This section follows computed changes to a minibinder of 89 residues directed at the HTH LytTR-type domain-containing protein from Roseivirga.

Target sequence: MRKENNILIPTTKGVQLEKIKNILCVCAEGSYSELILTSGAKHMISKNLSNLTSLLPDQTFFRIHSSVIINISHIVEIIENEVVMTNDFHFPIAQRRKKEFLEFLKRNSLAL

Starting binder sequence: MSEEEREIERLARYLRRILEDYLGEKGIISAEEALRVVREAVRQPSPEAIKRFFEDFLASLGFGERPRSLVFLMVRAIERFLERRRARQ

A model of the two together, with the target as the first chain:
């Protein structure tokens, strides 16, 4: 899969260019999604999480719960069934996704 | 049905999904219970009150340590609803 450095985000004024590394997470919002940047900026995206999972880089983004995709580059800590992100956001790990998530982390991280 | 009522029903389904997906079980609360919870949550007077409401709600379901992640998602959903309601006025 081709790796891109940037994402084009539609806005009311046109298109905003953002670095993919600055995406913290994406949260479900009905049939839409809310993309949240490390800066705290938020963008409503007219795609659902399933669509976004297929579009985002698959080595760094993982859908840990039916309602949230996270960028693993911004995880601080994993405690039990929760993920703590760099901005102190806490997200649940869905029970049925936990094994695959931990395997994903091992594949895409250096484990000491 | 009004737009607001549709949003409340969507939030109730979302609340149920959050719990079911986290615990890996169906039927943690009924659809009727979820509607009651959402309707009471949207009546809370402040963000801090909404947070306490959901902490108490999770405690009532038997969570000894109320997961901050579940509280976060629930509070966020209610605050987003309230923002949309204010924008319509």
């Amino acid at each position: 899969m081709r790796k891109e450095n940037n994402i084009l985000i539609p806005t009311t004024k046109g298109v905003q260019l953002e670095k993919i590394k600055n995406i913290l997470c994406v949260c479900a919002e009905g049939s839409y999604s809310e993309l949240i940047l490390t800066s705290g900026a938020k963008h409503m995206i007219s795609k659902n999480l399933s669509n976004l999972t297929s579009l985002l880089p698959d080595q760094t983004f993982f859908r840990i719960h039916s309602s949230v995709i996270i960028n693993i580059s911004h995880i601080v800590e994993i405690i039990e069934n929760e993920v703590v992100m760099t901005n102190d956001f806490h997200f649940p790990i869905a029970q049925r996704r936990k094994k695959e998530f931990l395997e994903f982390l091992k594949r895409n991280s250096l484990a000491l | 049905m009004s737009e607001e009522e549709r949003e409340i029903e969507r939030l109730a389904r979302y609340l149920r999904r959050i719990l079911e997906d986290y615990l890996g079980e169906k039927g943690i609360i009924s659809a009727e219970e979820a509607l009651r919870v959402v309707r009471e949550a949207v009546r809370q007077p402040s963000p801090e009150a909404i947070k306490r409401f959901f902490e108490d709600f999770l405690a009532s379901l038997g969570f000894g340590e109320r997961p901050r992640s579940l509280v976060f998602l629930m509070v966020r959903a209610i605050e987003r609803f309230l923002e949309r309601r204010r924008a319509r006025q």

Every structure and every binding outcome described here comes from a prediction model; nothing was measured in the laboratory.

After p.Arg76Trp, the binder is predicted to hold on to the target more tightly than the parent sequence does. Position 76 lies in the binder's helix 4, where arginine contacts target Cys27 and forms salt bridges with target Glu29 and Glu34. Tryptophan gives up both salt bridges but lies against Cys27, Ala28, Glu29 and Glu34, with a hydrogen bond to Glu34. Binder Leu11 and Tyr14 now also reach Glu29, although binder Arg80 loses its salt bridge there. The broad aromatic surface probably outweighs the lost charge pairing. The change is carried forward.

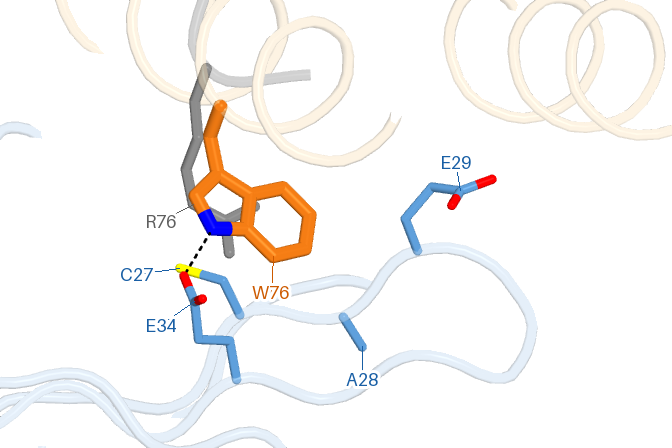
Close-up of p.Arg76Trp with target Cys27, Ala28, Glu29 and Glu34; the old side chain is gray, the new one orange and the target's residues blue. Dashes in these pictures mark polar contacts in a single prediction; only those that persist from model to model count as bonds in the text.

In our computational screen, p.Tyr14His/p.Arg84Met is predicted to strengthen binding. In helix 1, Tyr14 touches target Glu29 and Ser67; His14 keeps only the contact with Glu29. In helix 4, Arg84 forms a salt bridge with Glu29 and a hydrogen bond with target Tyr32, whereas Met84 makes no lasting contact. The one gain elsewhere is binder Arg80 resting against target Met44. On paper more is lost than won, so the contacts do not explain the predicted improvement, nor can it be assigned to either change. Both enter the parent sequence.

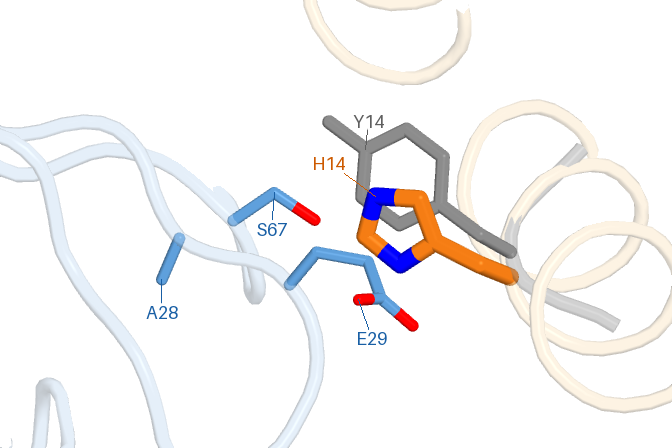
Close-up of p.Tyr14His with target Ala28, Glu29 and Ser67.

The p.Arg10Tyr/p.Leu23Tyr variant is dropped, as it is predicted to bind the target far worse than the parent sequence. Both positions are in helix 1. Arg10 forms a salt bridge with target Glu29; Tyr10 still touches Glu29 and adds contact with target Gly30, including a side-chain hydrogen bond to its backbone. Residue 23 stays at the margin, near target Gln95, before and after. Meanwhile binder Leu11 and His14 both lose Glu29. Loss of the positive charge facing Glu29 may contribute, but the two changes are not separated here.

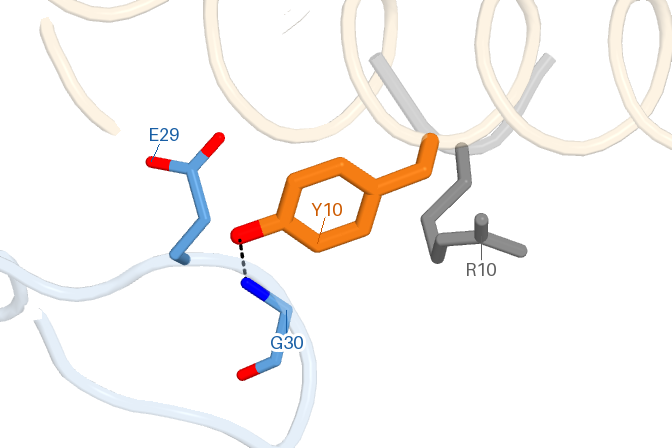
Close-up of p.Arg10Tyr with target Glu29 and Gly30.

In silico, the predicted affinity of the p.Tyr22Asn/p.Ser69Lys/p.Leu70Phe variant declines sharply relative to the parent sequence. The model no longer places this binder reliably, so only the old contacts can be described. Tyr22, in helix 1, lies against target Asn81 and Pro92. Ser69, in helix 4, hydrogen-bonds to target Glu82 and touches His90, Phe91 and Pro92, while its neighbour Leu70 also rests on Pro92. All three changes thus fall around Pro92, and the altered size and polarity there plausibly disturb the fit. Which change matters most remains open, and none is kept.

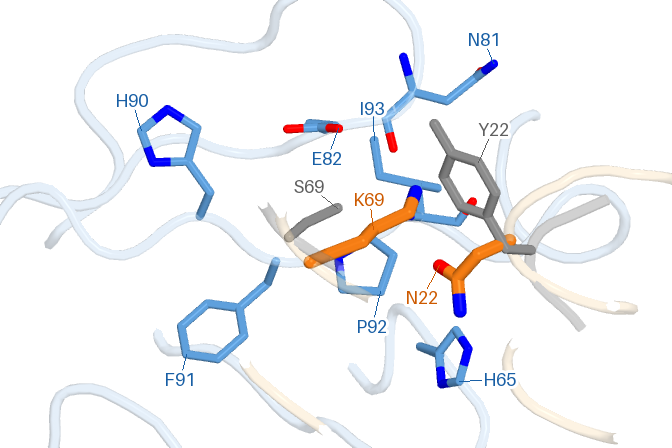
Close-up of p.Ser69Lys and p.Tyr22Asn, laid onto the earlier design's pose, with target Asn81, Glu82, His90, Phe91 and Pro92 among the residues drawn.

After p.Phe63Leu/p.Ser69Gly/p.Met84Arg, the binder is predicted to hold on to the target more tightly than the parent sequence does. Residue 63 sits in a loop and has no lasting target contact with either side chain. Gly69 loses serine's contacts with target His90, Phe91 and Pro92, yet its backbone hydrogen-bonds to Glu82. Arg84, the residue originally at this position, restores the salt bridge with Glu29. Elsewhere, the side chain of His14 gains a hydrogen bond to the backbone of target Ala28, while binder Leu73 loses Phe91. The restored charge pair may help, but the gain belongs to the three changes jointly. All are carried forward.

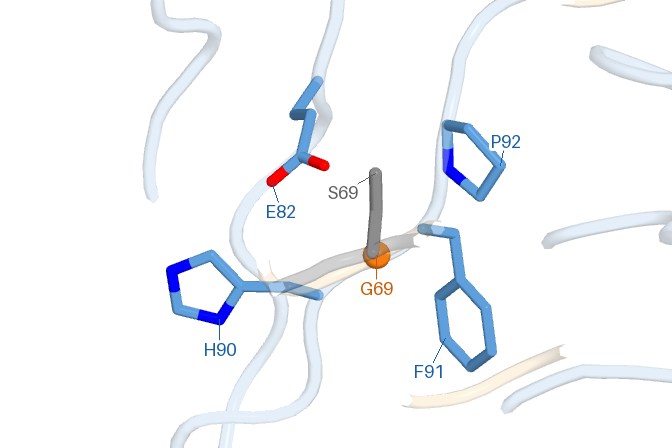
Close-up of p.Ser69Gly with target Glu82, His90, Phe91 and Pro92.

In our computational screen, p.Leu11Arg/p.Tyr22Arg is predicted to weaken binding severely. Both residues lie in helix 1. Leu11 touches target Glu29, and Arg11 replaces that contact with a salt bridge. Tyr22 touches target Asn81 and Pro92 and shares a backbone-to-backbone hydrogen bond with Gln95; Arg22 keeps the first two contacts but loses the hydrogen bond. His14 also shifts, leaving Ala28 and Glu29 for target Ser67. The new salt bridge evidently does not compensate, perhaps because two uncharged side chains give way to charged ones. The parent sequence stands, with the blame undivided.

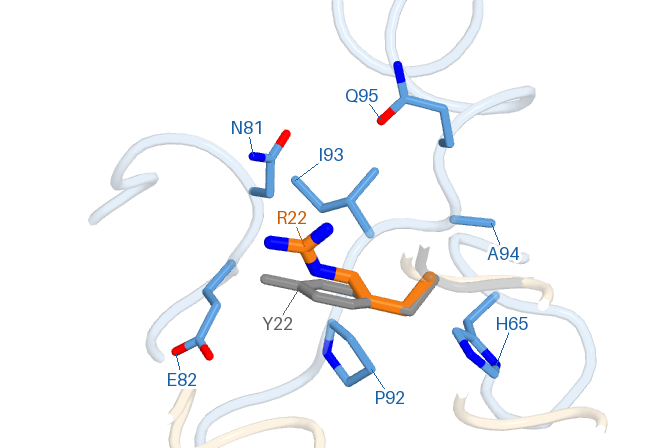
Close-up of p.Tyr22Arg with target Asn81, Glu82, Pro92 and Gln95 among the residues drawn.

The p.Asp21Lys/p.Leu73Glu variant is another to drop: it is predicted to bind the target far worse, and the model finds no dependable placement for it. In the parent sequence, Asp21 of helix 1 forms a salt bridge with target Arg96, hydrogen-bonds to both the side chain and the backbone of Ser66, and touches His65 and Ala94. Leu73 of helix 4 lies against target His65, Val68 and Pro92. Lysine would set a positive charge near Arg96, and glutamate would bring charge to a largely nonpolar contact. Either could be harmful; this candidate cannot say which is.

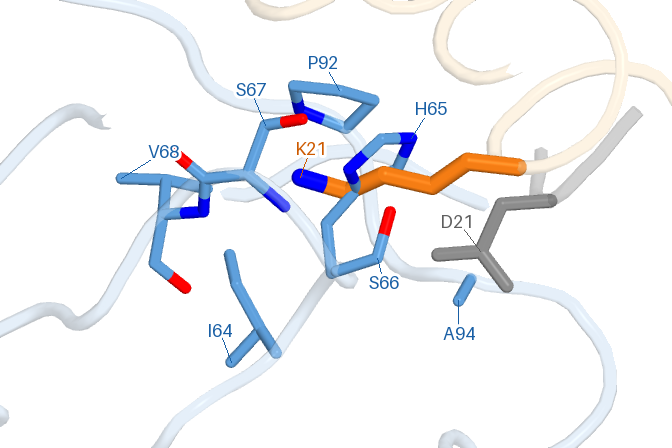
Close-up of p.Asp21Lys, laid onto the earlier design's pose, with target His65, Ser66, Ser67 and Ala94 among the residues drawn.

In silico, the p.Leu73Phe variant's predicted affinity falls far below that of the parent sequence. This single change keeps the side chain nonpolar but enlarges it. Phe73 touches target Cys27, Ser67, Val68, Phe91 and Pro92, more residues than Leu73 reaches, though His65 is lost. The surroundings change as well: His14 gives up Ala28 and Glu29 for Ser67, and binder Arg68 loses its salt bridge with target Asp88. The bulkier ring probably disturbs neighbouring contacts, so its longer list of partners is no benefit. Leucine remains at 73.

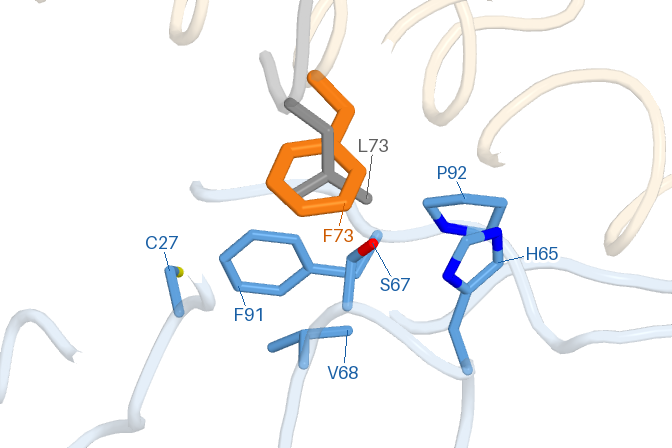
Close-up of p.Leu73Phe with target Cys27, His65, Ser67, Val68, Phe91 and Pro92.

After p.Pro67Thr, the binder is predicted to hold on to the target about as tightly as the parent sequence does. Residue 67 lies in the loop before helix 4, and both proline and threonine come only marginally near target Glu82. Two contacts appear elsewhere: binder Arg17 hydrogen-bonds to target Ser66, and binder Arg66 touches target Ile79. Neither registers as a clear gain. The likely reason for the small effect is that residue 67 itself contributes little contact. The change is not carried forward.

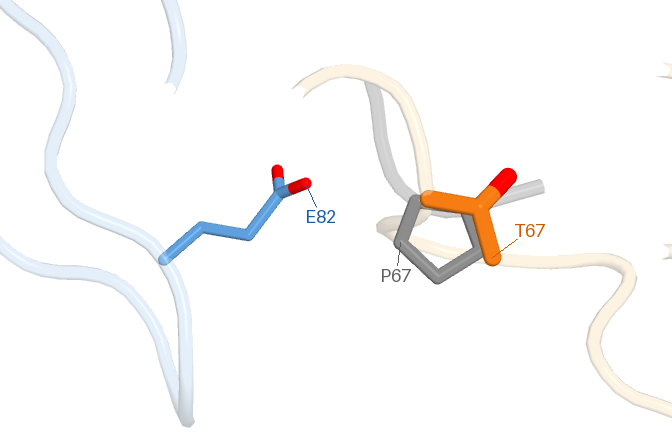
Close-up of p.Pro67Thr with target Glu82.

In our computational screen, p.Glu25Arg is predicted to leave binding essentially unchanged. Position 25 is in a binder loop, and neither glutamate nor arginine makes a lasting contact with the target. Even a full reversal of charge therefore has little visible consequence, presumably because no target residue is close enough to respond to it. The parent sequence keeps Glu25.

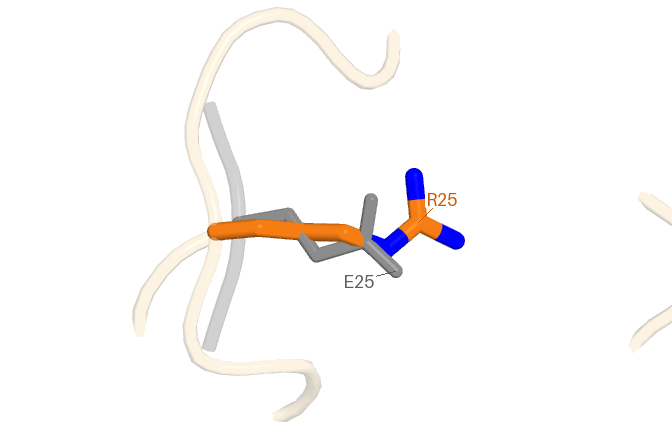
Close-up of p.Glu25Arg, with no target residue close enough to be drawn.

The p.Arg16Gln variant brings no gain and no loss; its predicted binding is about that of the parent sequence. Residue 16 belongs to helix 1 but makes no lasting target contact, either as arginine or as glutamine. The only difference at the interface is that binder Arg80 now touches target Glu34. Removing a positive charge at 16 seems to matter little, probably for want of a partner on the target. Arg16 is retained.

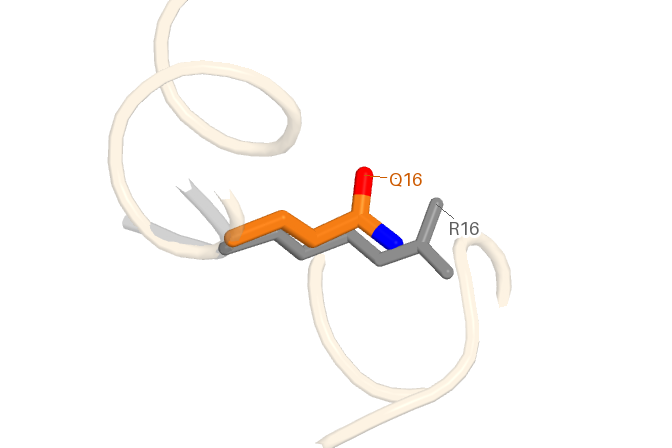
Close-up of p.Arg16Gln, with no target residue close enough to be drawn.

In silico, the predicted affinity of the p.Leu73Ala/p.Arg80Val variant declines greatly relative to the parent sequence, and the binder's placement becomes uncertain. Leu73 loses the bulk that meets target His65, Val68 and Pro92. Arg80, also in helix 4, has only marginal contact with target Tyr32 and Glu34 to begin with. Alanine may simply be too small to fill leucine's place, although the change at 80 prevents a firm assignment. Neither change is adopted.

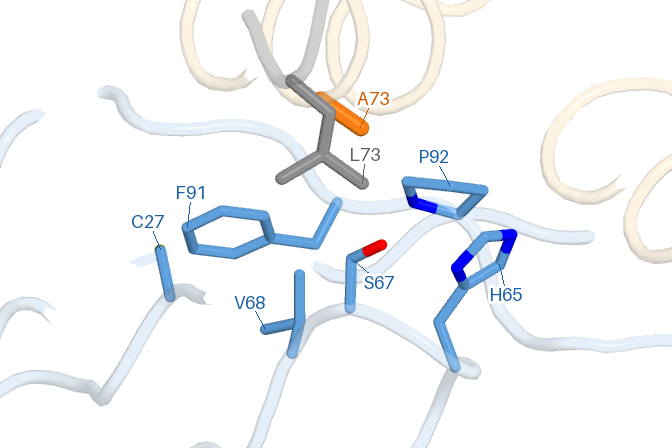
Close-up of p.Leu73Ala with target Cys27, His65, Ser67, Val68, Phe91 and Pro92.

After p.Arg68His/p.Arg84Met, the binder is predicted to hold on to the target about as tightly as the parent sequence does. Arg68, at the start of helix 4, forms a salt bridge with target Asp88, touches His90 and hydrogen-bonds to Glu82 through its backbone. His68 loses the salt bridge but keeps the other two contacts. Met84 loses the salt bridge with Glu29 and comes only marginally near Tyr32. The prediction thus absorbs the loss of two charge pairs, perhaps because the remaining contacts suffice. The parent sequence is unchanged.

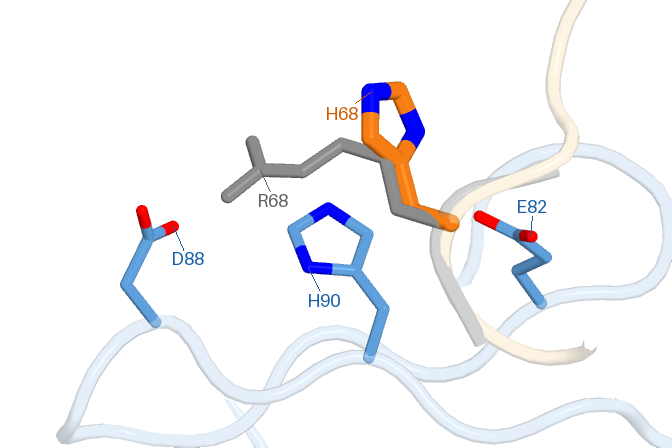
Close-up of p.Arg68His with target Glu82, Asp88 and His90.

In our computational screen, p.Ala31Ser is predicted to leave binding much as it was. Residue 31 is in helix 2 and, as either alanine or serine, has no lasting contact with the target. The change is also small, adding only a hydroxyl group, so a near-neutral result is unsurprising. Ala31 stays.

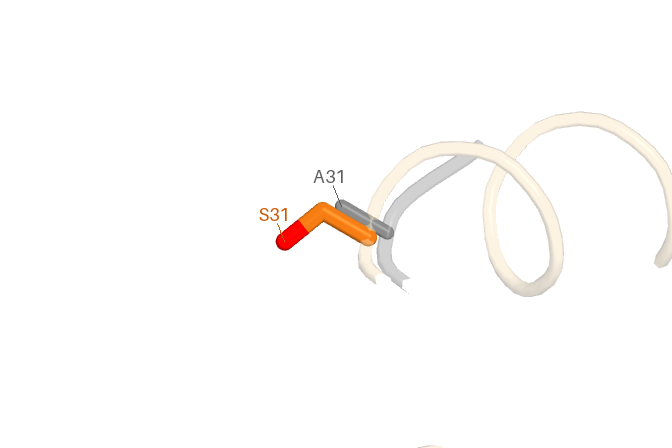
Close-up of p.Ala31Ser, with no target residue close enough to be drawn.

The p.Leu73His variant is dropped, since the model expects it to bind the target far worse than the parent sequence and cannot place it with confidence. The leucine contacts with target His65, Val68 and Pro92 can no longer be relied upon. Here the change stands alone, so the predicted loss can be assigned to position 73. Histidine is more polar than leucine, which probably suits this contact poorly.

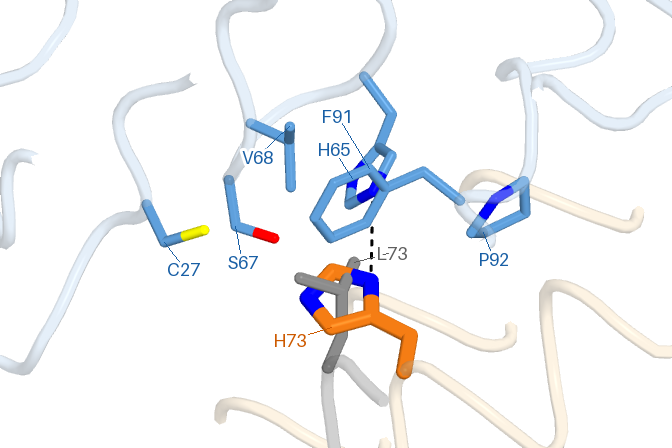
Close-up of p.Leu73His with target Cys27, His65, Ser67, Val68, Phe91 and Pro92.

In silico, the p.Arg17Glu/p.Leu23Arg/p.Ala31Ser variant's predicted affinity is on par with that of the parent sequence. Glu17, in helix 1, comes marginally near target Ser66, where Arg17 has no lasting contact. Residue 23 remains at the edge of target Gln95, and residue 31 remains away from the target. Asp21 gains a little contact with Ser66. Such peripheral positions probably tolerate even changes of charge, although small opposing effects could be hidden in the combination. None of the three is carried forward.

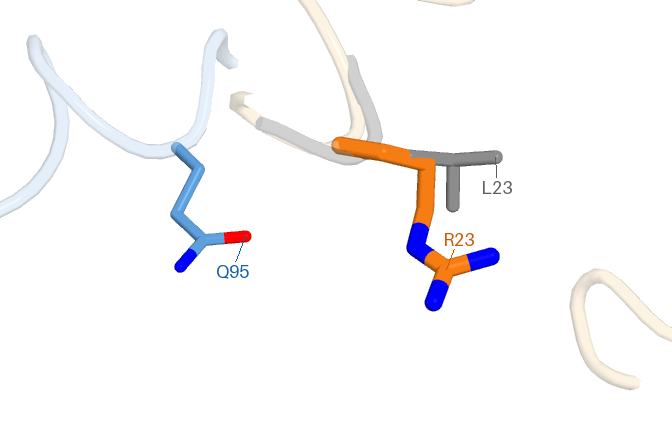
Close-up of p.Leu23Arg with target Gln95.

After p.Leu23Trp/p.Leu70Phe/p.Arg80Lys, the binder is predicted to hold on to the target far more loosely than the parent sequence does, again without a trustworthy placement. Leu23 and Arg80 make only marginal contacts in the parent sequence, near Gln95 and near Tyr32 and Glu34 respectively. Leu70 has the firmer contact, with target Pro92. The added bulk at 23 or 70 may be poorly accommodated, but the candidate does not isolate either change. All three are set aside.

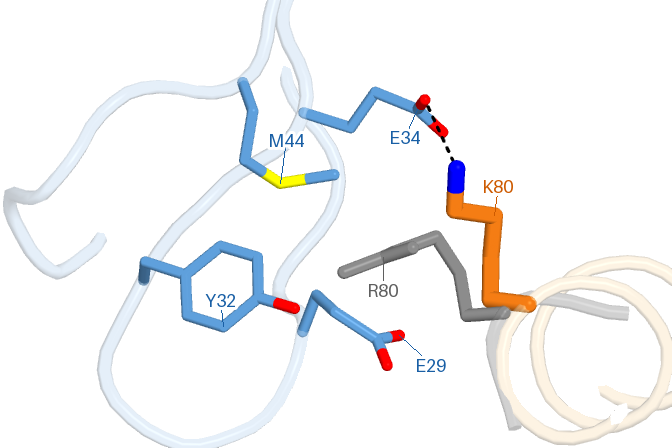
Close-up of p.Arg80Lys with target Glu29, Tyr32, Glu34 and Met44.

In our computational screen, p.Arg84Pro is predicted to leave binding about the same. Arg84 lies near the end of helix 4 and forms a salt bridge with target Glu29; Pro84 makes no lasting contact. The hydrogen bond from the His14 side chain to the backbone of Ala28 also disappears. That the prediction barely moves suggests that the charge pair at 84 is dispensable in this setting. The parent sequence keeps Arg84.

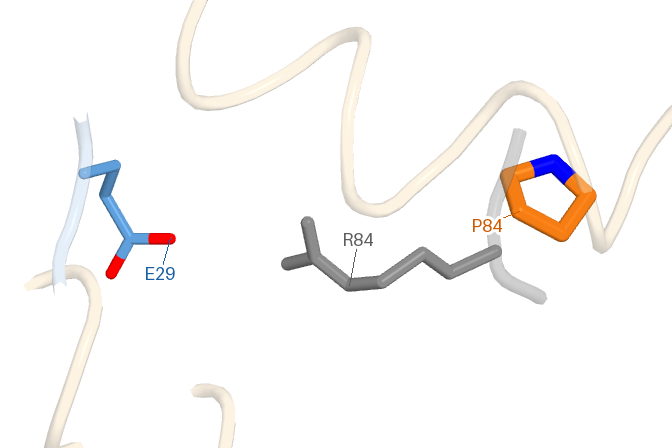
Close-up of p.Arg84Pro with target Glu29.

The best design overall is therefore the parent sequence established by p.Phe63Leu/p.Ser69Gly/p.Met84Arg. It differs from the starting binder by p.Tyr14His, p.Phe63Leu, p.Ser69Gly and p.Arg76Trp, and its predicted binding is far better.

Final binder sequence: MSEEEREIERLARHLRRILEDYLGEKGIISAEEALRVVREAVRQPSPEAIKRFFEDFLASLGLGERPRGLVFLMVWAIERFLERRRARQ

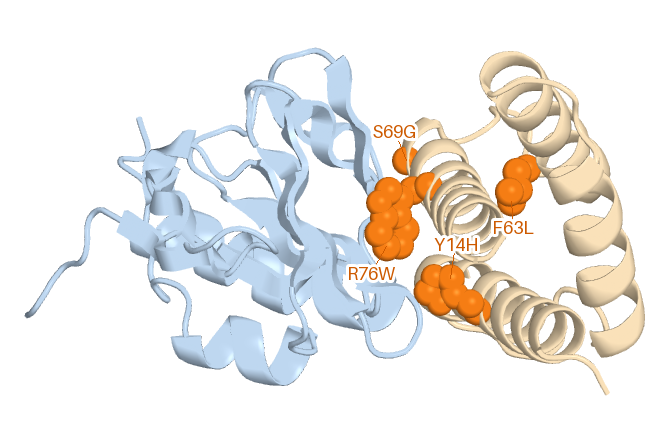
The whole final complex, with the target pale blue, the binder pale orange and the side chains that differ from the start shown as orange spheres.

Taken together, the predictions favor a binder that meets this target through helices 1 and 4. The clearest requirement is leucine at 73, against target His65, Val68 and Pro92. Phenylalanine and histidine each fail there alone, and alanine and glutamate fail in combinations, so both nonpolar character and size appear to matter. At 76, a large aromatic residue is favored: tryptophan, changed alone, improves on arginine beside Cys27, Ala28, Glu29 and Glu34.

Other preferences are less certain. Tyr22 is best kept near Asn81 and Pro92, since asparagine and arginine both appear in failing combinations. Leu70 likewise merits caution, because phenylalanine occurs in two. Asp21, with its negative charge facing Arg96, and Arg10, with its positive charge facing Glu29, are sensible to retain, though neither is tested alone. Glycine at 69 and histidine at 14 belong to favorable combinations, while lysine at 69 belongs to a poor one. Ile18 against His65, and Phe72 against Phe89 and Phe91, are never varied, so their importance is only inferred from contact.

Not every charge pair deserves protection. Arg84 can become proline, or methionine together with histidine at 68, with little predicted cost. Positions 16, 25, 31 and 67 also tolerate the changes tried, and so offer little leverage on binding. What the predictions advise against is altering the size or polarity of residue 73, and counting a new contact as a gain without asking what its neighbours lose.